Side-chain replacements in a minibinder against a SnoaL-like protein

The target is a SnoaL-like domain-containing protein from Gammaproteobacteria, and the sequence used here may cover just one domain of it. The site is formed mostly by helices, with additions from strands and loops.

Target sequence: MTKTMASALWLQNFTAVYRELGTDNLEALRKIYHPEVVFCDPLHRVEGLDNLLGYFQGLYRQVISCEFTIEHVFEQQGEAAVYWTMTFRHKQLNASQPMVVEGHSRLKAKDNKVVYHRDYFDVGAMLYEQLPLLGGLIRAVKRRAVN

Starting design, a helical minibinder of 93 residues: SDMLLLEIVNLYEEISEQFKQQGMMGELFEFTIEFSEVFTFVYNLVENGETDEFERKGKRLRRILRKALAALKAGTYTEKDNFAVIDEMSELS

Predicted structure:
Amino acid sequence: MTKTMASALWLQNFTAVYRELGTDNLEALRKIYHPEVVFCDPLHRVEGLDNLLGYFQGLYRQVISCEFTIEHVFEQQGEAAVYWTMTFRHKQLNASQPMVVEGHSRLKAKDNKVVYHRDYFDVGAMLYEQLPLLGGLIRAVKRRAVN
Amino acid sequence: SDMLLLEIVNLYEEISEQFKQQGMMGELFEFTIEFSEVFTFVYNLVENGETDEFERKGKRLRRILRKALAALKAGTYTEKDNFAVIDEMSELS
Repeated sequence: MTKTMASALWLQNFTAVYRELGTDNLEALRKIYHPEVVFCDPLHRVEGLDNLLGYFQGLYRQVISCEFTIEHVFEQQGEAAVYWTMTFRHKQLNASQPMVVEGHSRLKAKDNKVVYHRDYFDVGAMLYEQLPLLGGLIRAVKRRAVN
Repeated sequence: SDMLLLEIVNLYEEISEQFKQQGMMGELFEFTIEFSEVFTFVYNLVENGETDEFERKGKRLRRILRKALAALKAGTYTEKDNFAVIDEMSELS
């Protein structure tokens, strides 16, 4: 009955916050994360809730808009896998046009709060346009210096 | 202007190597996104003949990079420092 009918409260809170999360309501994250949370994504590892908020604030300075769609949620005994799609616009990526990234989060709970959160997604697609341009400029500068 | 551009490139490459050696790949990724934009801006100042602005902005970028490299070599460079350096670079363009 309860296993498939209702998610644990911590997970219901997590998904509810992330469904509404945007660039202007990051303080809502305090409702769902344990003070000692460990957060990982492909770019960083962050320890502690205050540091996590600072990390999101730093990331979102360059994000024009961000929206999560929760696709699937799998839960067992204080752990969960949340599969999502993120649609976002970034000032420096894809000429500020919408990007769609599929990914998932591994979550662990403590004291009815998320204490471990690891995101899995493909960062390579996000960099596609930037790195080749920089490499070309670096080579051009070095060629001019030799002459 | 070719010498200053080369100094900037060399500094970026040293910073990149320090990030890799210290396992700071997230910092390298975020740094490189902003550096790419700012360096393109500064490079275009040279190509457009905007010499006075290039000297000011290029020298400021060089100073920012030198400070970041020194902190990396000293082992004192943090994630918060990386955000601050990125902010300083972003102000150039």

One part of the target site includes Leu43, His44 and the helical stretch from Tyr55 to Gln62. A loop supplies Gln92 and Leu93, and helical residues between Val123 and Ala145 make up most of the rest. Every structure and every change in binding described here comes from computation, with nothing measured. Each design is compared with the baseline, the best design up to that point, and all replacements are in the binder.

The first design carries D52E, which lengthens an acidic side chain in binder helix 3. The starting design has no reliable placement on the target, so Asp52 has no assignable partners. Predicted binding is about the same. The variant cannot be placed either, and the start remains the baseline.

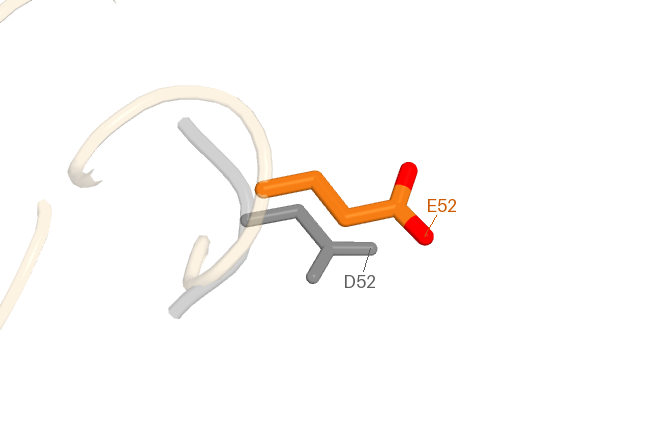
Close-up of D52E, with the old side chain gray and the new one orange; target residues are blue in close-ups, though none is near enough to appear here. Throughout, dashed lines are the polar contacts of just the one model drawn; only those that persist from model to model count as bonds in the text.

E30Y exchanges an acid in binder helix 2, its contacts likewise unknown, for an aromatic ring. The design comes out level with the baseline in the prediction. Its position on the target is still unresolved, and the tyrosine is not kept.

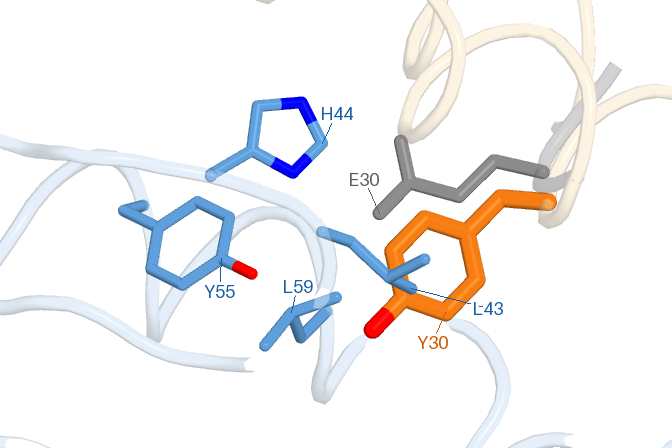
E30Y with target Leu43, His44, Tyr55 and Leu59.

Next door, F29L puts a smaller hydrophobic side chain in place of binder Phe29, which also has no defined partners. The prediction hardly moves. No dependable complex emerges to show how the leucine fits, and Phe29 stays.

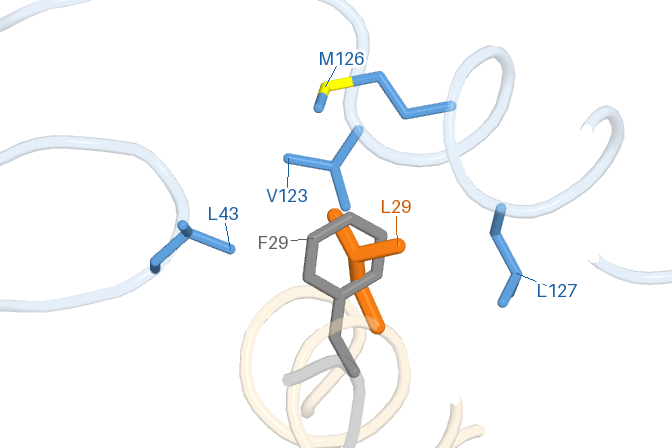
F29L with target Leu43, Val123, Met126 and Leu127.

E30M returns to binder Glu30, still without assigned contacts, and substitutes a flexible nonpolar chain. This is neither a better nor a poorer predicted binder. As with tyrosine, removing this charge is not enough to settle the binder on the target, and the baseline stands.

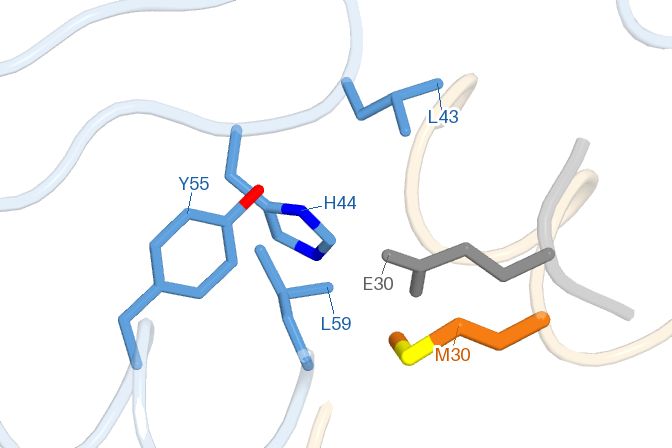
E30M with target Leu43, His44, Tyr55 and Leu59.

F83G+D87E removes a ring and lengthens an acid in binder helix 4, where neither original residue can be assigned a partner. The pair ties roughly with the baseline in the prediction and is not kept. Placement remains uncertain, and a tie between two unplaced designs says little about whether these positions matter.

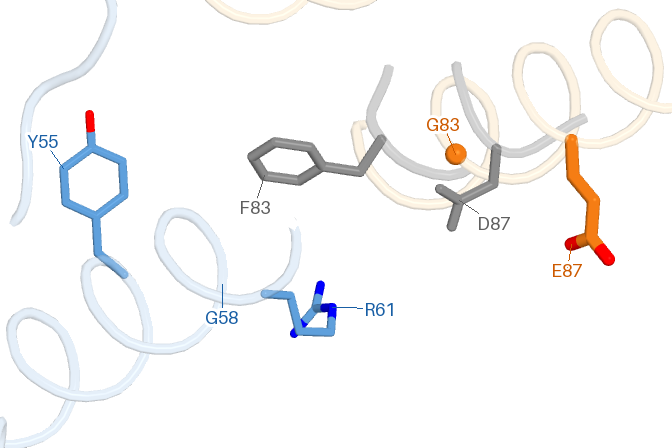
F83G+D87E with target Tyr55, Gly58 and Arg61.

E37A cuts binder Glu37, a helix 2 residue with no defined contacts, back to a methyl group. The design comes out far ahead in the prediction. The binder now takes a well-defined position, with its Ala37 resting against target Gln92. A likely explanation is that helix 2 approaches this target loop too closely to accommodate a long, charged side chain, whereas alanine fits and also favors a helix. E37A is carried forward as the new baseline.

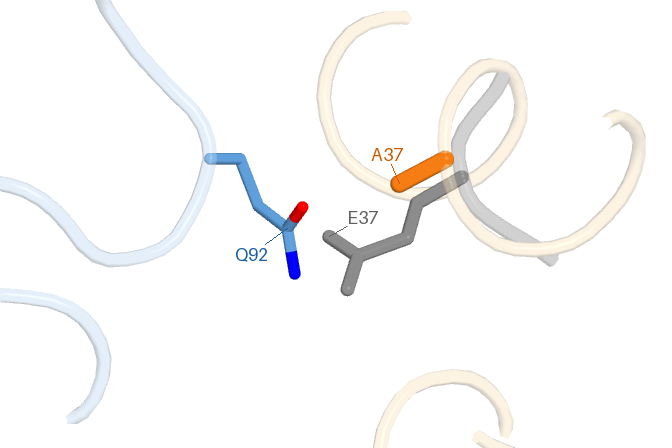
E37A with target Gln92.

S36T adds a methyl group to binder Ser36, which in the baseline forms a hydrogen bond with target Gln130 and lies against Leu134. Predicted binding is essentially unchanged. The threonine touches target Gln130, Leu133 and Leu134 but lacks the hydrogen bond, so added surface contact may offset the lost polar interaction. Serine is retained.

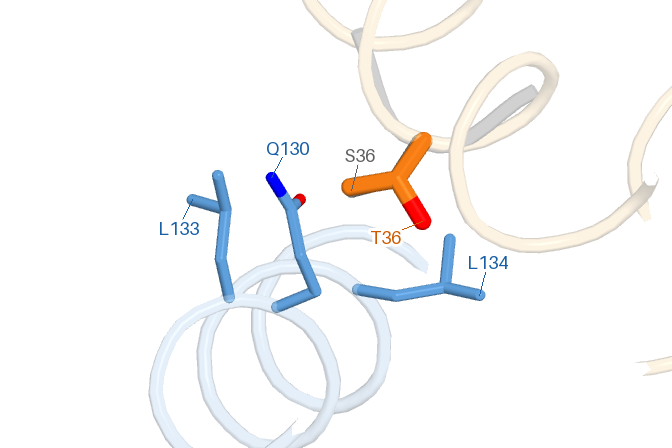
S36T with target Gln130, Leu133 and Leu134.

A37D places a short acid where binder Ala37 meets target Gln92. The result is a far poorer predicted binder, and it can no longer be placed reliably. Aspartate is shorter than the original glutamate yet brings the same difficulty, which suggests that even a compact carboxylate is too bulky or too costly to shield from water here. Ala37 stays.

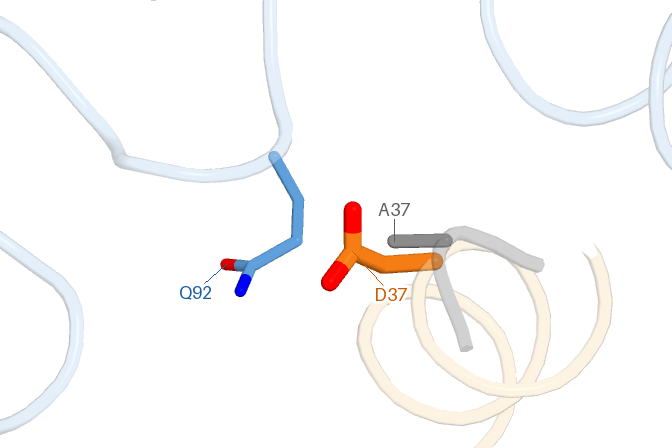
A37D with target Gln92.

G26E gives an acidic side chain to binder Gly26, a helix 2 residue that only grazes target Leu43 and His44. In the prediction this design falls far behind. No trustworthy complex remains, and the replacement is dropped. Glycine probably allows a close approach that glutamate obstructs, so a residue with little contact does not necessarily mark spare room.

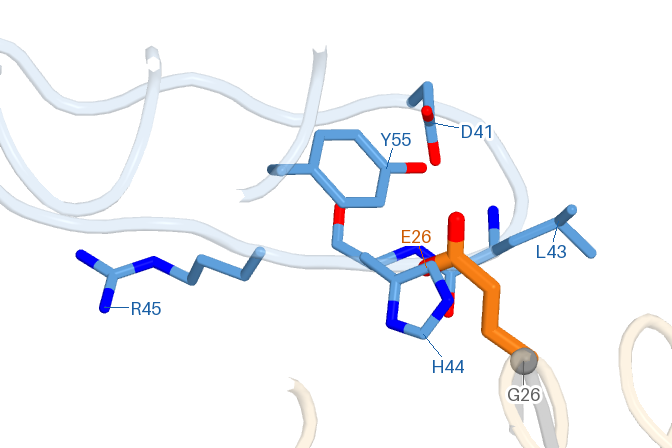
G26E, with the variant laid onto the baseline's pose, beside target Asp41, Leu43, His44, Arg45 and Tyr55.

F83D replaces the helix 4 ring that lies across target Tyr55, Gly58 and Leu59. It comes out behind in the prediction. Binder Asp83 keeps no consistent contact with the target, and binder Asp87 loses its contact with target Arg61. A glycine in a target helix leaves a shallow hollow that a flat ring can cover, and a short acid presumably suits neither that shape nor its nonpolar rim. The baseline keeps Phe83.

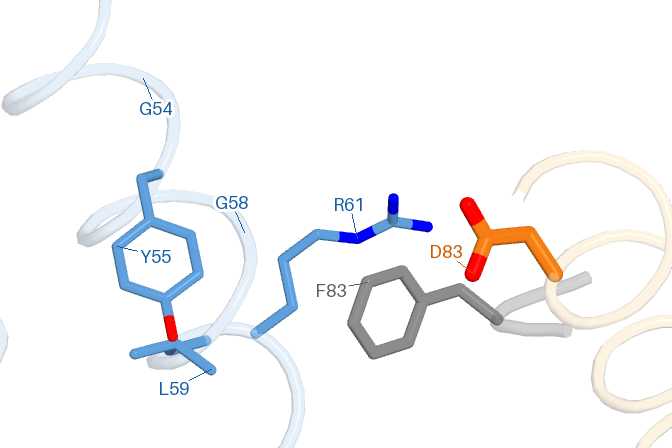
F83D with target Gly54, Tyr55, Gly58, Leu59 and Arg61.

E34D+A37L alters two helix 2 residues that both touch target Gln92, with binder Glu34 also hydrogen bonding to it. Predicted binding is much poorer, and the pair is set aside. The binder again has no dependable placement. Aspartate may be too short for the hydrogen bond, and leucine may crowd the loop, which would fit the behavior of the other side chains larger than alanine at position 37. This design cannot separate the two effects.

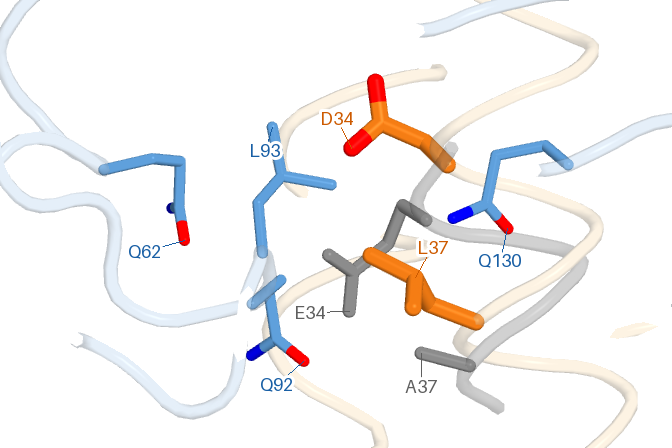
E34D+A37L with target Gln62, Gln92, Leu93 and Gln130.

F83N puts a neutral amide in place of the binder ring that covers target Tyr55, Gly58 and Leu59. The design is a poorer predicted binder and is not kept. Asn83 only brushes target Arg61, while binder Glu27 parts from target His44 and binder Ile33 from target Gln92. Since a neutral residue falls behind as aspartate does, loss of the large nonpolar surface is a likelier cause than charge alone.

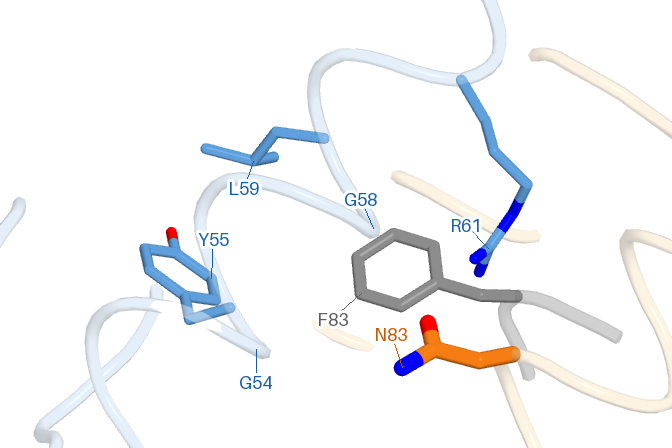
F83N with target Gly54, Tyr55, Gly58, Leu59 and Arg61.

L6S+F83N combines that same replacement of the ring with a change in helix 1, where binder Leu6 rests on target Ala145. This one also trails the baseline in the prediction. The serine makes only glancing contact with target Val141, as does the asparagine with Gly58 and Arg61. Binder Glu27 and Glu30 both lose touch with target His44, including the hydrogen bond from Glu30. F83N alone gives a setback of broadly the same size, so the cost of L6S is unclear. Neither is kept.

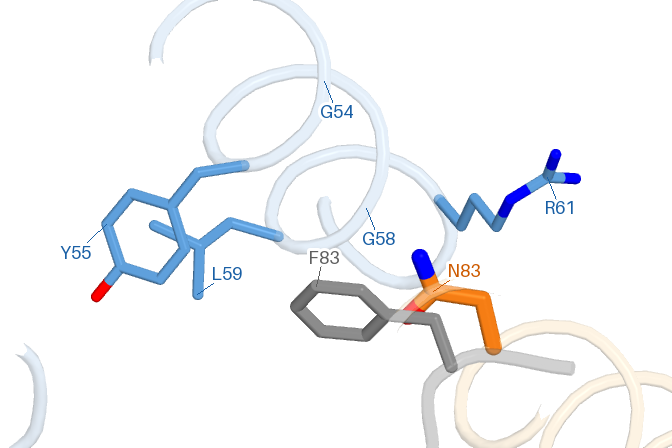
F83N, from L6S+F83N, with target Gly54, Tyr55, Gly58, Leu59 and Arg61.

Y12M swaps a flexible chain for binder Tyr12, which reaches from helix 1 to target Leu134 and Ile138. The prediction puts it behind the baseline. Met12 finds no lasting partner, and the contact between binder Asp87 and target Arg61 disappears, a distant change that the local contacts do not explain. Hydrophobic character alone seems insufficient here, and the broad, rigid ring probably spans the gap better. Tyr12 remains.

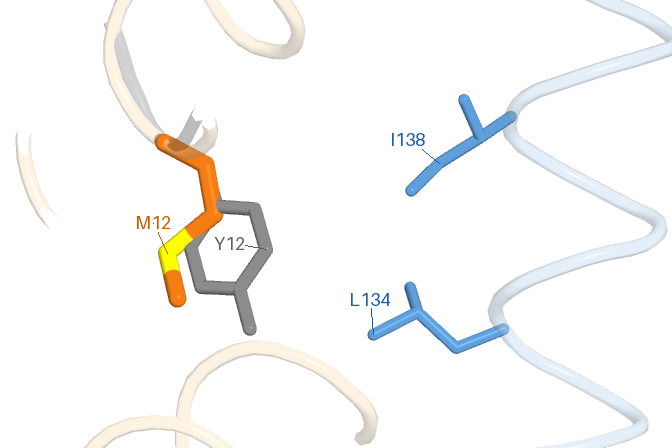
Y12M with target Leu134 and Ile138.

E30L+F39L introduces two leucines into helix 2. Binder Glu30 touches and hydrogen bonds to target His44, while binder Phe39 lies against target Leu137 and Val141. Together the replacements give a better predicted binder. The leucine at 30 meets target Leu43 and Leu59, and the one at 39 retains Leu137. Elsewhere, binder Glu27 gains a hydrogen bond to target His44 and binder Tyr43 reaches target Ala140, while binder Thr40 leaves target Leu137. One plausible reading is that Leu30 suits its nonpolar neighbors while Glu27 takes over the polar role, but neither replacement is tested alone. Both join E37A in the baseline.

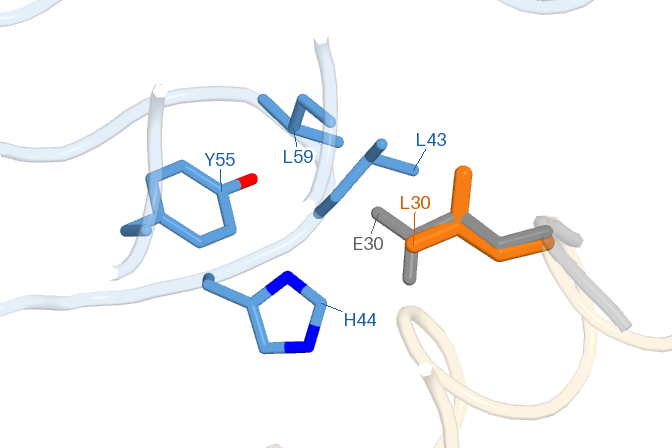
E30L, from E30L+F39L, with target Leu43, His44, Tyr55 and Leu59.

E79L removes the charge from binder Glu79, which sits in helix 4 against target His44 and Tyr55. The design comes out ahead in the prediction. Leucine touches the same residues, so the gain probably reflects the character of the contact: a nonpolar side chain can lie against these rings without the cost of stripping water from a carboxylate. E79L is added to the baseline.

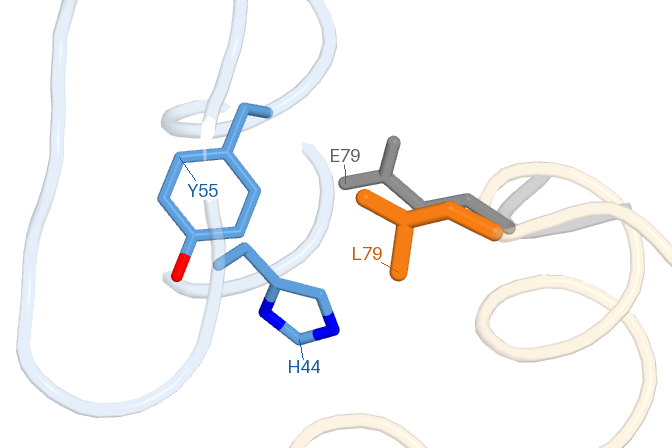
E79L with target His44 and Tyr55.

F83D is now applied to this updated baseline, in which binder Phe83 still covers target Tyr55, Gly58 and Leu59. It yields a far poorer predicted binder. The aspartate touches only target Gly58, and binder Asp87 again loses contact with target Arg61. The added leucines apparently cannot stand in for the ring, which is retained.

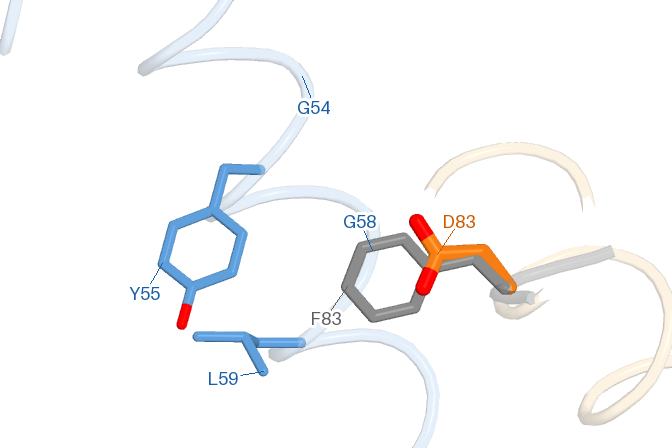
F83D with target Gly54, Tyr55, Gly58 and Leu59.

F29I puts a branched aliphatic chain where binder Phe29 contacts target Leu43, Met126 and Leu127. The two designs are about even in the prediction. Isoleucine keeps target Leu43 and Leu127 and trades Met126 for Val123, suggesting that this nonpolar patch accepts more than one shape. The baseline is unchanged.

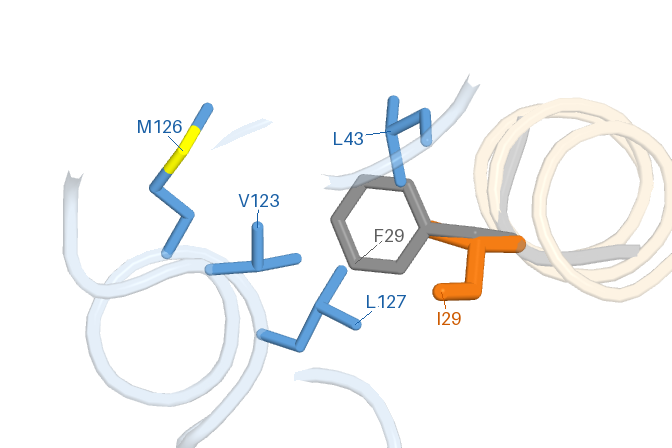
F29I with target Leu43, Val123, Met126 and Leu127.

G26Y+L79M changes binder Gly26, in faint contact with target Leu43 and His44, and binder Leu79, which lies against target His44 and Tyr55. The pair comes out far behind in the prediction and is not kept. The new tyrosine touches target Leu43, His44 and Tyr55 and hydrogen bonds to Tyr55, while methionine keeps the leucine's partners. However, binder Leu30 loses target Leu43, and binder Ile86 loses target Gln62. The ring may act as a wedge, gaining contacts of its own while disturbing others. That would agree with G26E, although a contribution from L79M cannot be excluded.

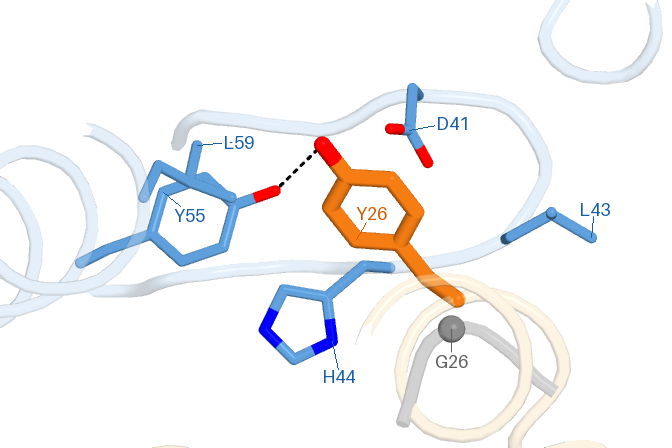
G26Y, from G26Y+L79M, with target Asp41, Leu43, His44, Tyr55 and Leu59.

The best design overall is E30L+E37A+F39L+E79L, a far better predicted binder than the start, with a confidently modelled interface.

Final sequence: SDMLLLEIVNLYEEISEQFKQQGMMGELFLFTIEFSAVLTFVYNLVENGETDEFERKGKRLRRILRKALAALKAGTYTLKDNFAVIDEMSELS

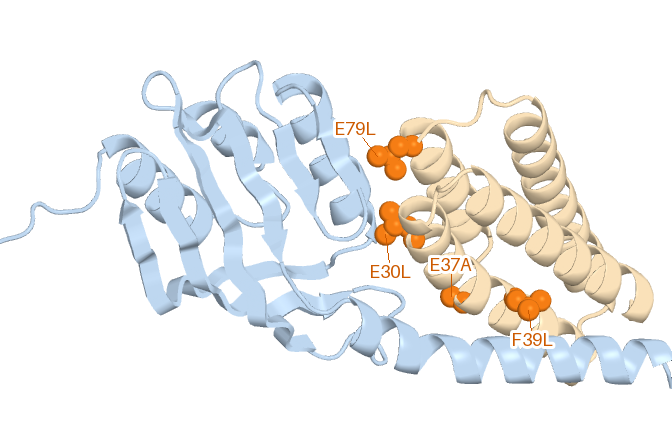
The whole final complex, with the target pale blue, the binder pale orange and the side chains that differ from the start shown as orange spheres.

The predictions favor a largely nonpolar face built from binder helices 1, 2 and 4. In helix 1, Leu5, Leu6, Val9 and Tyr12 cover target Leu134, Ile138, Val141 and Ala145, with tyrosine preferred to methionine at 12. Binder Phe35, Ser36, Leu39 and Tyr43 meet the same target stretch from helix 2, and threonine serves about as well as serine at 36. Near target Leu43, binder position 29 accepts phenylalanine or isoleucine, and leucine at 30 is favored in combination with leucine at 39. In helix 4, the preference is for leucine over glutamate at 79, against target His44 and Tyr55, and for phenylalanine at 83, over target Tyr55, Gly58 and Leu59.

Charged residues in the modelled interface have matching partners. Binder Asp2 and Glu47 form salt bridges with target Arg144, binder Glu13 with target Lys142, and binder Asp87 with target Arg61, while binder Glu34 hydrogen bonds to target Gln92. No design isolates the value of these pairings.

The predictions also favor small residues where helix 2 appears to pass closest to the target: alanine at 37, facing target Gln92, and glycine at 26, beside target Leu43 and His44. They argue against acids at either position, probably against bulky side chains there too, and against trading the ring at 83 for a small polar group.